Client: A phenylalanine sits among the charged side chains of the site that interests me, on a Death-on-curing family protein from Cyanobacteriota.

The target sequence is: MLTPKFITWDEVLDIHTDQIFSFGGSVGIRDEGLLESALAQPQVTFAGELLHPTIYEQAAAYLYHLAMNHPFIDGNKRTAFAVMDTFLRLNGYALNLTDEQAYNLVIQVVNHQISKEELIGYLQSAN

My starting minibinder, 72 residues long, is: MSERERALRYKIKLSYRAVFGEGADEKISEETLERAVRIQREIAEANPGDDDDAALRVFLKARRALIELFKQ

The two are predicted to dock like this:
Amino acid sequence: MLTPKFITWDEVLDIHTDQIFSFGGSVGIRDEGLLESALAQPQVTFAGELLHPTIYEQAAAYLYHLAMNHPFIDGNKRTAFAVMDTFLRLNGYALNLTDEQAYNLVIQVVNHQISKEELIGYLQSAN
Amino acid sequence: MSERERALRYKIKLSYRAVFGEGADEKISEETLERAVRIQREIAEANPGDDDDAALRVFLKARRALIELFKQ
């Protein structure tokens, strides 16, 4: 109950494939190591405790690390947002962002205009 | 049913559960699910992206439309 439902490798690939087939691009993983690294971040521990203890911190880690690691051939931005959004919904949360707000958020992440800490704060305030 | 449609239906069910609570996605009517699938496809077909940023805009528009459908 209190343990977050994290997104699995297979679920991330399903989300990626859906983004490509629905909205275009080339399907596939560019770098498996960078994908594995990004997907490990939401669950990473330090001294036996989660580095990202809240749902919104874990959600931010998905978006930030997937977008910044560029693990797919195409659709890294779309997949990163979709994975974060799916994670939140799977755990009973919903982002109430306009499509323009969501677009600008993702662009700010990949352009280094927002830090992971600032992203966390944004997601928490948008609830 | 194609693997792509199966993945889309899964995403739709997760969105539905987020709005209506745990277990609600098991009770979503086939009519609502089919309507959601149709809206998602129609948005994607009407706004084909030439690049990744354009595709992002189309995806986010489709996502917003799904959320609004569920609030009805």

Consultant: That is the target's Phe23, which meets the binder's second and third helices. Every structure and binding effect we discuss is computed rather than measured. Each design is built on and compared with the best so far, called the reference.

Client: What does p.Arg4Leu/p.Asp53Phe/p.Arg57Phe do to the binder?

Consultant: Arg4 rests on the target's Phe21, while Asp53 and Arg57 form salt bridges with its Lys77 and Glu100 and touch its Tyr103. Computed binding goes down. Leu4 keeps the Phe21 contact, Phe53 meets target Lys77 and Ile107, and Phe57 stays on Tyr103. Aromatic packing probably fails to repay the lost charge pairs.

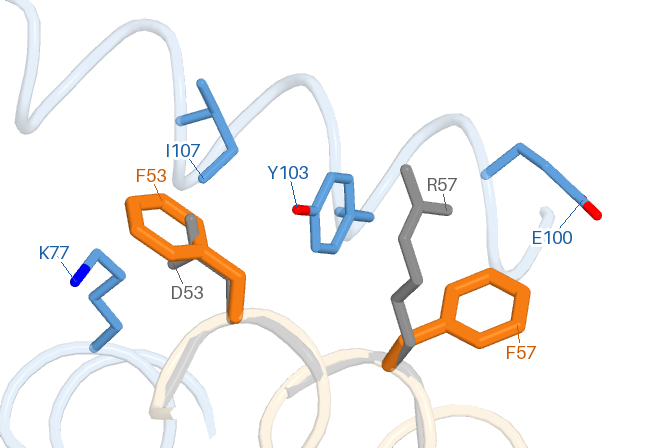
Changes p.Asp53Phe/p.Arg57Phe near target Lys77, Glu100 and Tyr103, with old side chains gray, new ones orange and target residues blue. Dashes in these pictures mark polar contacts in a single prediction; the text follows the consensus of the predictions, so the two can differ.

Client: How about p.Leu14Tyr/p.Asp52Leu?

Consultant: Leu14 grazes target Thr86, Arg89 and Leu90. Asp52 pairs with target Lys77 and Arg78 and hydrogen-bonds to the Gly75 backbone. This design is expected to be a much weaker binder, and it has no reliable pose. Leucine cannot satisfy that basic patch, which may be the cause, though the bulkier Tyr14 could contribute.

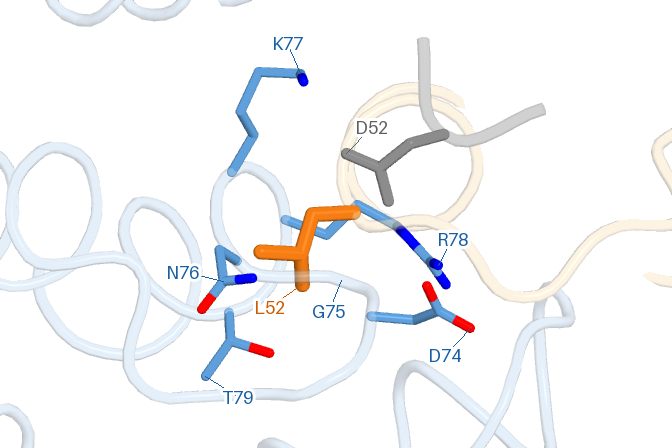
Change p.Asp52Leu, overlaid on the reference pose, beside target Gly75, Lys77 and Arg78.

Client: And p.Ala18Asp/p.Asp53Gln/p.Leu56Val?

Consultant: Ala18 touches target Arg89, Asp53 pairs with target Lys77, and Leu56 nestles among target Arg78, Tyr103 and Val106. Computed binding goes down sharply. The binder cannot be placed with confidence, so its new contacts are unknown. Valine's shorter reach and glutamine's lack of charge are both plausible costs.

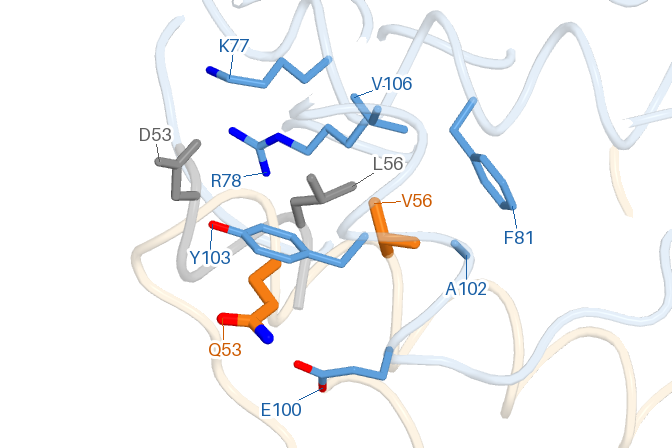
Changes p.Leu56Val/p.Asp53Gln with target Lys77, Arg78, Tyr103 and Val106.

Client: What happens with p.Tyr10Ser/p.Lys11Arg/p.Ala18Glu?

Consultant: On the binder's first helix, Tyr10 skims target Glu11 and Leu90, Lys11 pairs with target Asp18, and Ala18 lies against target Arg89. The combination is predicted to strengthen binding greatly and becomes the reference. Ser10 has no steady partner, Arg11 keeps its bridge and reaches target Phe23, and Glu18 bridges to Arg89. Better charge pairing or the removal of a bulky ring could explain it, but neither is isolated.

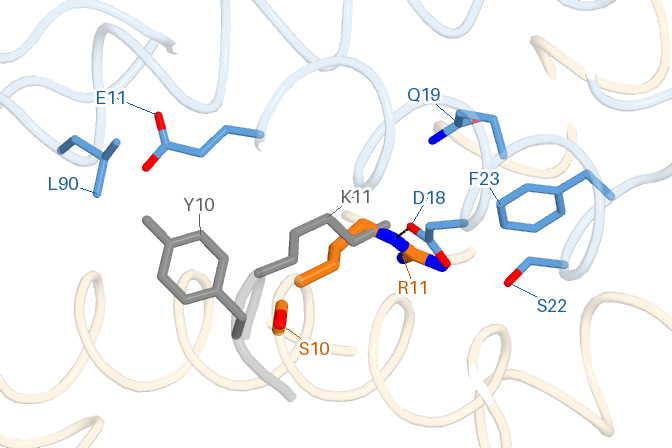
Changes p.Lys11Arg/p.Tyr10Ser with target Glu11, Asp18, Phe23 and Leu90.

Client: What about p.Leu8Asp/p.Arg57Val/p.Phe59Tyr?

Consultant: Leu8 brushes target Asp18 and Ser22, Arg57 pairs with target Glu100, and Phe59 sits among target Gln19, Phe23, Phe81 and Ala82. Computed binding goes far down. Tyr59 keeps those neighbours, Val57 loses the bridge, and Asp8 only grazes Ser22. That lost bridge, a hydroxyl in a largely nonpolar pocket and an acid near target Asp18 might each hurt.

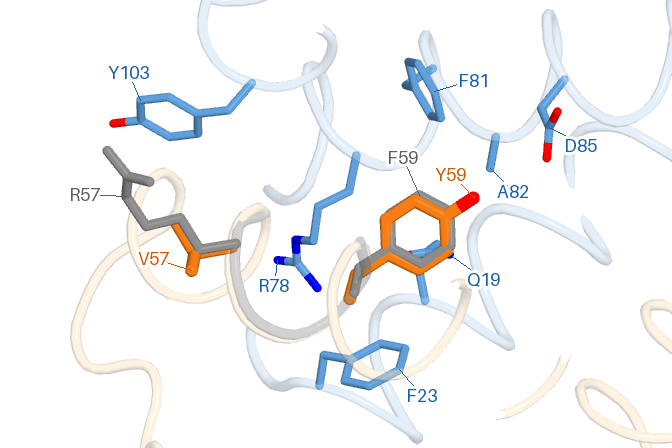
Changes p.Phe59Tyr/p.Arg57Val with target Phe23, Phe81, Ala82 and Tyr103.

Client: How does p.Arg4Lys/p.Arg11Ala fare?

Consultant: Arg4 lies on target Phe21, and Arg11 spans target Asp18 and Phe23. The pair is predicted to weaken binding. Lys4 keeps its contact, but Ala11 touches Asp18 without a salt bridge, and binder Glu18 loses its bridge too. The missing charge at position 11 seems the likelier cause.

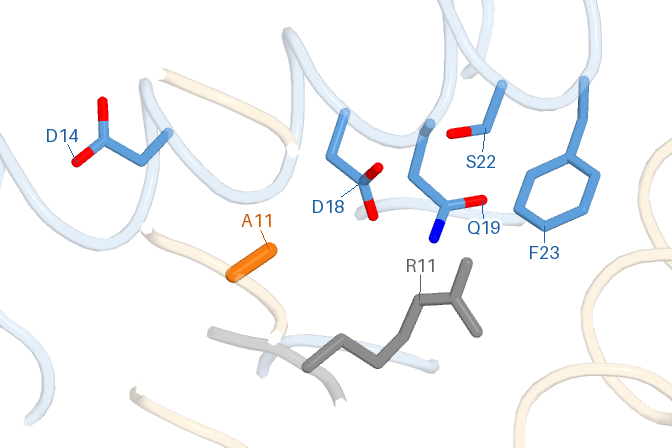
Change p.Arg11Ala with target Asp14, Asp18 and Phe23.

Client: And p.Arg11Lys/p.Ala44Gly?

Consultant: Arg11 pairs with target Asp18, and both it and Ala44, on the second helix, touch target Phe23. A much weaker binder is expected. Lys11 retains the bridge, but neither new residue holds Phe23, and binder Glu18 again loses its bridge. Glycine may both remove useful packing and loosen the helix.

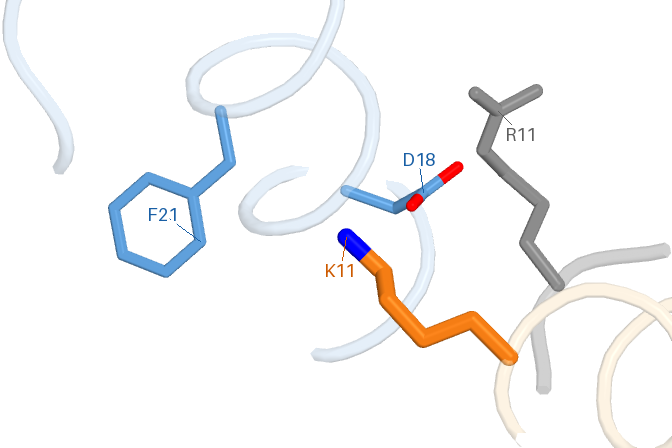
Change p.Arg11Lys, with the old binder overlaid on the new pose, near target Asp18 and Phe21.

Client: What does p.Arg6Ser/p.Leu8Tyr/p.Leu60Arg give?

Consultant: Arg6 has no steady partner and Leu8 only glancing ones, whereas Leu60 fits against target Phe81, Asp99, Ala102 and Tyr103. Computed binding goes down steeply, with no trustworthy pose. Forcing a charge into leucine's mostly hydrophobic seat is my main suspect, although the other changes cannot be cleared.

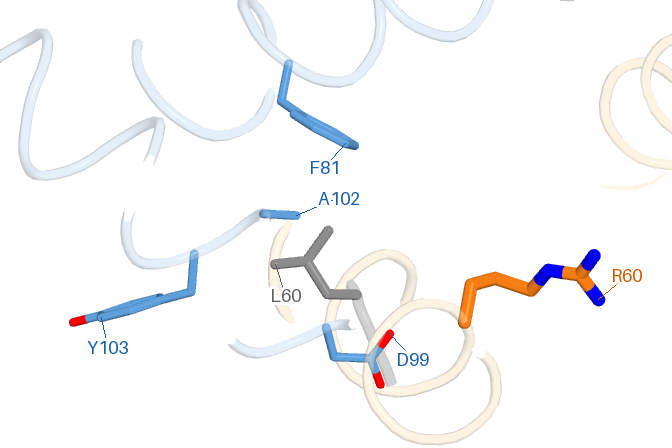
Change p.Leu60Arg, overlaid on the reference pose, among target Phe81, Asp99, Ala102 and Tyr103.

Client: How about p.Arg11Phe/p.Gln40Phe/p.Arg57Lys?

Consultant: The arginines bridge to target Asp18 and Glu100, and Gln40 skims target Ser22 and Phe23. These changes are predicted to weaken binding greatly. Phe11 meets target Ile15 and Asp18, Phe40 meets Phe23, and Lys57 retains only target Tyr103. Both bridges vanish and binder Phe59 leaves target Phe81, which probably outweighs the added packing.

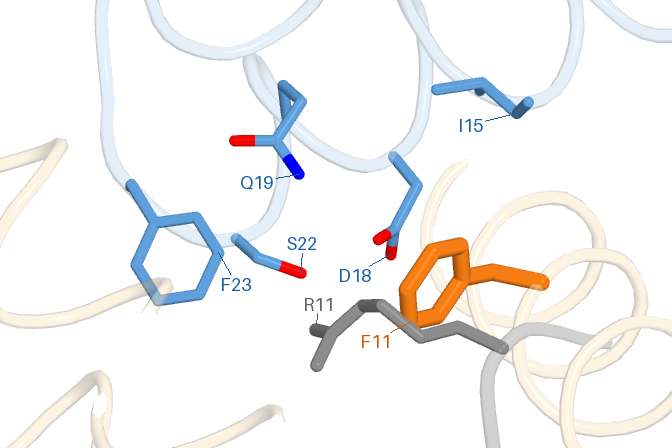
Change p.Arg11Phe with target Ile15, Asp18 and Phe23.

Client: What of p.Ala7Gly/p.Leu14Met/p.Leu56Phe?

Consultant: Ala7 touches target Asp18, Leu14 lies on target Thr86 and Leu90, and Leu56 contacts target Arg78, Tyr103 and Val106. Computed binding goes down a long way. Gly7 and Met14 make no steady contact, while Phe56 adds target Phe81. The first helix may lose its grip, or the larger ring may crowd its pocket.

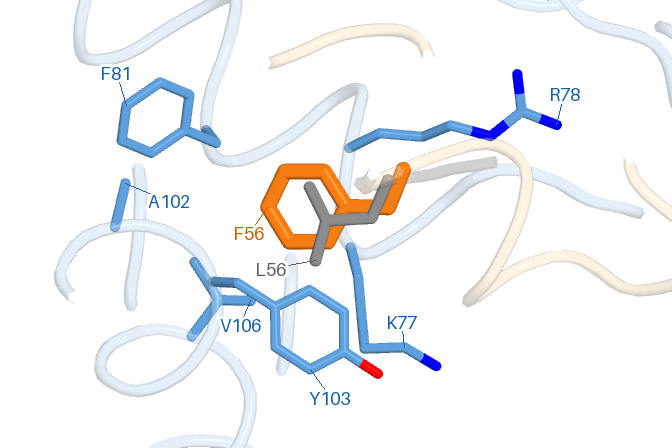
Change p.Leu56Phe with target Arg78, Phe81, Tyr103 and Val106.

Client: And p.Phe59Tyr/p.Arg63His?

Consultant: Phe59 contacts the target's Phe23 and Phe81 rings, and Arg63 pairs with target Asp85 despite the like charge of target Arg89 nearby. This is expected to be a far weaker binder. Tyr59 loses Phe81, and His63 hardly reaches Asp85. Tyrosine again looks ill-suited, but the lost bridge is an equally reasonable explanation.

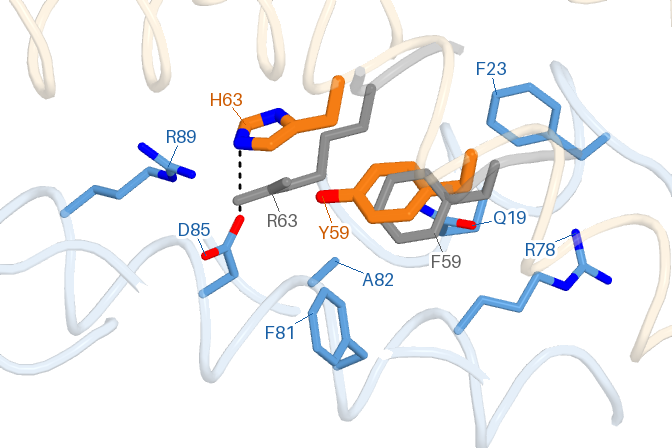
Changes p.Phe59Tyr/p.Arg63His with target Phe23, Phe81, Asp85 and Arg89.

Client: What happens with p.Arg17Trp/p.Asp53Tyr?

Consultant: Arg17 rests on target Leu90, near the positive target Lys5. Asp53 pairs with target Lys77 and touches its Tyr103. Computed binding stays about the same, so the reference stands. Trp17 grazes target Arg89, and Tyr53 lies against target Lys77 and Ile107. The Asp53 bridge appears dispensable, perhaps offset by packing or by relief of repulsion at position 17.

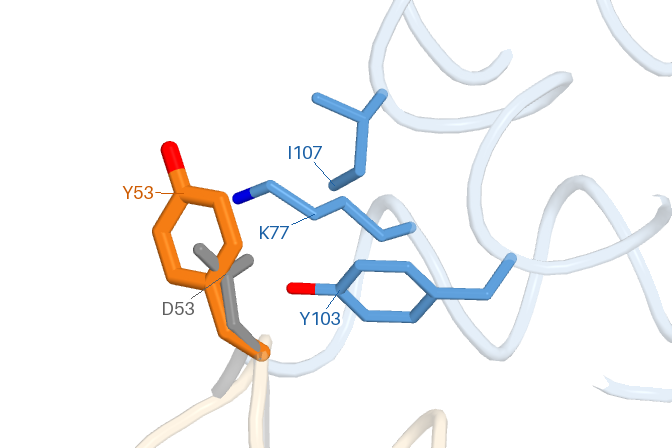
Change p.Asp53Tyr with target Lys77, Tyr103 and Ile107.

Client: How does p.Asp53Tyr/p.Leu60Lys/p.Arg63Val compare?

Consultant: Asp53 and Arg63 bridge to target Lys77 and Asp85, and Leu60 sits by target Phe81 and Tyr103. The set is predicted to weaken binding severely, and no dependable pose emerges. Since Tyr53 is tolerated in the previous design, suspicion falls on the charge at 60 and the removal of Arg63.

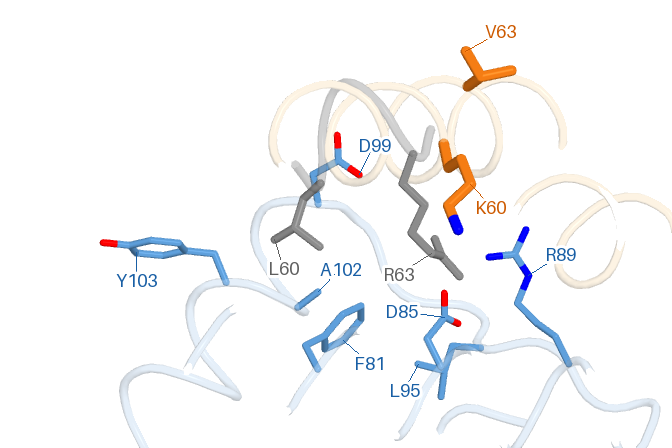
Changes p.Leu60Lys/p.Arg63Val, overlaid on the reference pose, near target Phe81, Asp85 and Tyr103.

Client: What about p.Gly49Ala/p.Ala55Gly?

Consultant: Gly49, in a loop, has no steady partner, and Ala55, on the third helix, touches target Arg78. Computed binding goes up, and both changes enter the reference. Ala49 brushes target Phe23, Gly55 brushes Phe23 and Arg78, and binder Leu14 picks up target Arg89. These modest shifts do not really explain the gain.

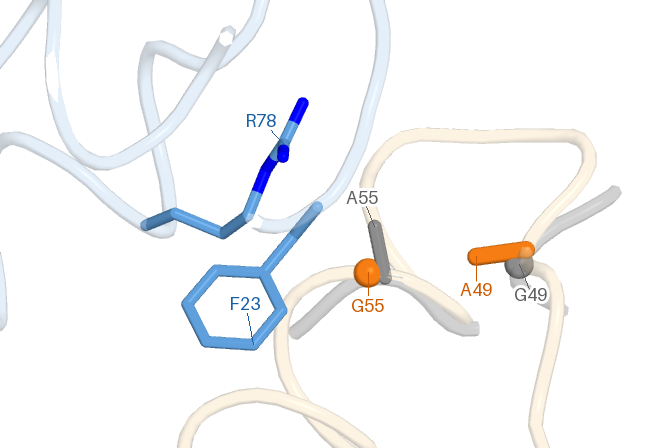
Changes p.Ala55Gly/p.Gly49Ala with target Phe23 and Arg78.

Client: And p.Arg11Tyr/p.Arg63Asn?

Consultant: Arg11 now engages target Asp18, Ser22 and Phe23, while Arg63 pairs with target Asp85. Computed binding goes down heavily. Tyr11 leans on target Ile15 and Asp18, and Asn63 hydrogen-bonds to Asp85. Neutral contacts seem poor substitutes for salt bridges to these acids.

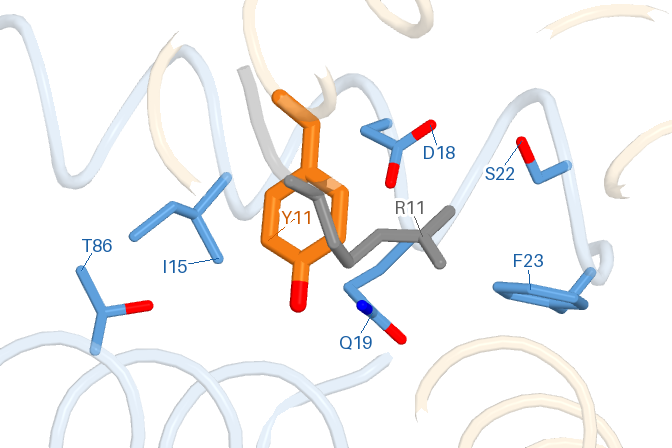
Change p.Arg11Tyr with target Ile15, Asp18, Ser22 and Phe23.

Client: What does p.Arg17Tyr/p.Leu56Trp/p.Arg64Thr do?

Consultant: Arg17 and Arg64 hydrogen-bond to the target backbone at Leu90 and Leu97, Arg64 also pairs with target Asp99, and Leu56 sits by target Tyr103 and Val106. The expected result is a much weaker binder. Tyr17 makes only glancing contact, Trp56 adds target Phe81, and Thr64 just hydrogen-bonds to Asp99. As with phenylalanine, the ring at 56 may be too large, though the lost arginine contacts could matter as much.

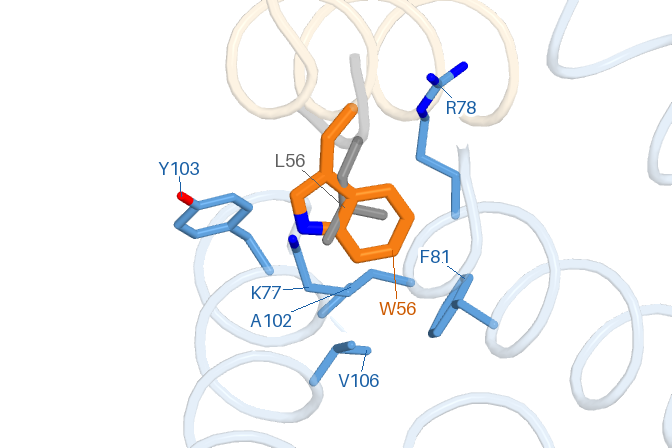
Change p.Leu56Trp with target Arg78, Phe81, Tyr103 and Val106.

Client: How about p.Phe59Met/p.Leu60Met/p.Arg63Gly?

Consultant: Phe59 and Leu60 cover the hydrophobic surface around target Phe81, and Arg63 bridges to target Asp85. This design is predicted to weaken binding substantially. The methionines keep most of the old neighbours, although Met59 trades target Ala82 for Arg78, and Gly63 has no steady partner. The lost bridge and greater flexibility are plausible causes.

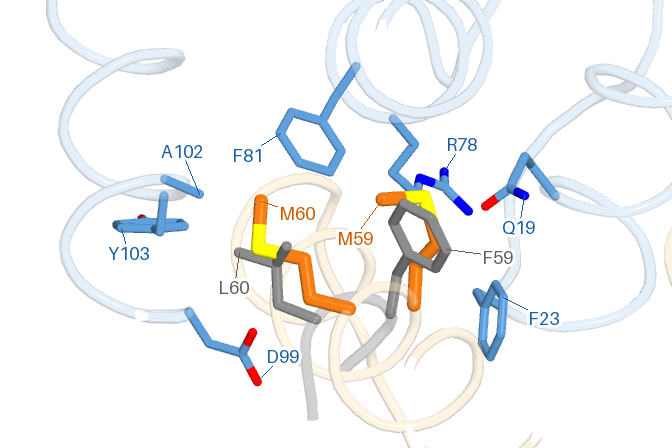
Changes p.Phe59Met/p.Leu60Met with target Phe23, Arg78, Phe81 and Tyr103.

Client: And p.Arg11Lys/p.Ser15Leu/p.Glu18Ala?

Consultant: Arg11 contacts target Asp18, Ser22 and Phe23. Target Arg89 has a hydrogen bond with Ser15 and a salt bridge with Glu18. Computed binding goes up, making this the reference. Lys11 keeps the Asp18 bridge, Leu15 grazes Arg89, and Ala18 lies against target Arg89 and Leu90. The first helix also gains contacts with target Thr17 and Asp18, so it may seat better. Positions 11 and 18 return to their starting residues, suggesting that neither Arg11 nor Glu18 is essential.

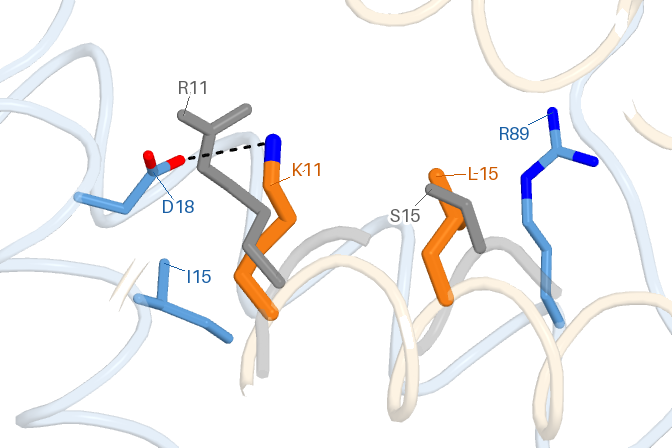
Changes p.Arg11Lys/p.Ser15Leu, with the old binder overlaid on the new pose, near target Ile15, Asp18 and Arg89.

Client: Which design is best overall?

Consultant: That one, which is expected to be a far stronger binder than the start. Its net changes are p.Tyr10Ser/p.Ser15Leu/p.Gly49Ala/p.Ala55Gly.

Its sequence is: MSERERALRSKIKLLYRAVFGEGADEKISEETLERAVRIQREIAEANPADDDDAGLRVFLKARRALIELFKQ

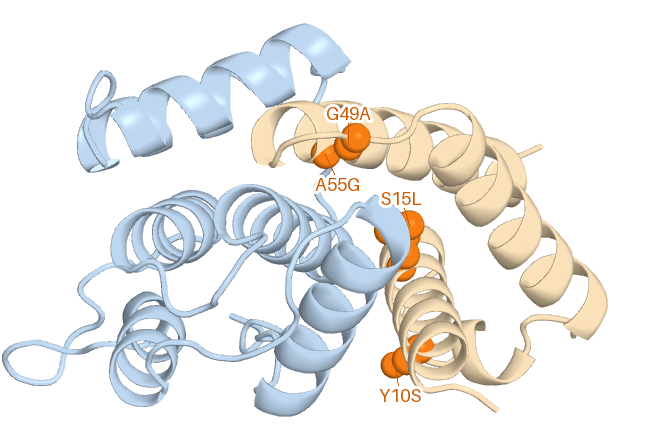
The whole final complex, with the target pale blue, the binder pale orange and side chains differing from the start as orange spheres.

Client: So what does this target want from a binder?

Consultant: The predictions favor a hydrophobic centre on the binder's third helix, with Phe59 against target Phe23 and Phe81, and Leu56 and Leu60 around target Tyr103. Complementary charges surround it: Asp52 for target Lys77 and Arg78, and Arg57, Arg63 and Arg64 for target Glu100, Asp85 and Asp99, respectively.

On the first helix they favor lysine or arginine at 11 for target Asp18, a small Ser10 by target Asp14, and Leu14 against target Thr86 and Leu90. On the second, Ala44 helps cover target Phe23. Binder positions 17 and 53 look more permissive.

Because the changes come in groups, individual assignments remain inferences. Still, the predictions argue against resizing Leu56, adding a hydroxyl at 59, placing a positive charge at 60, or removing the charge at 11, 52 or 63.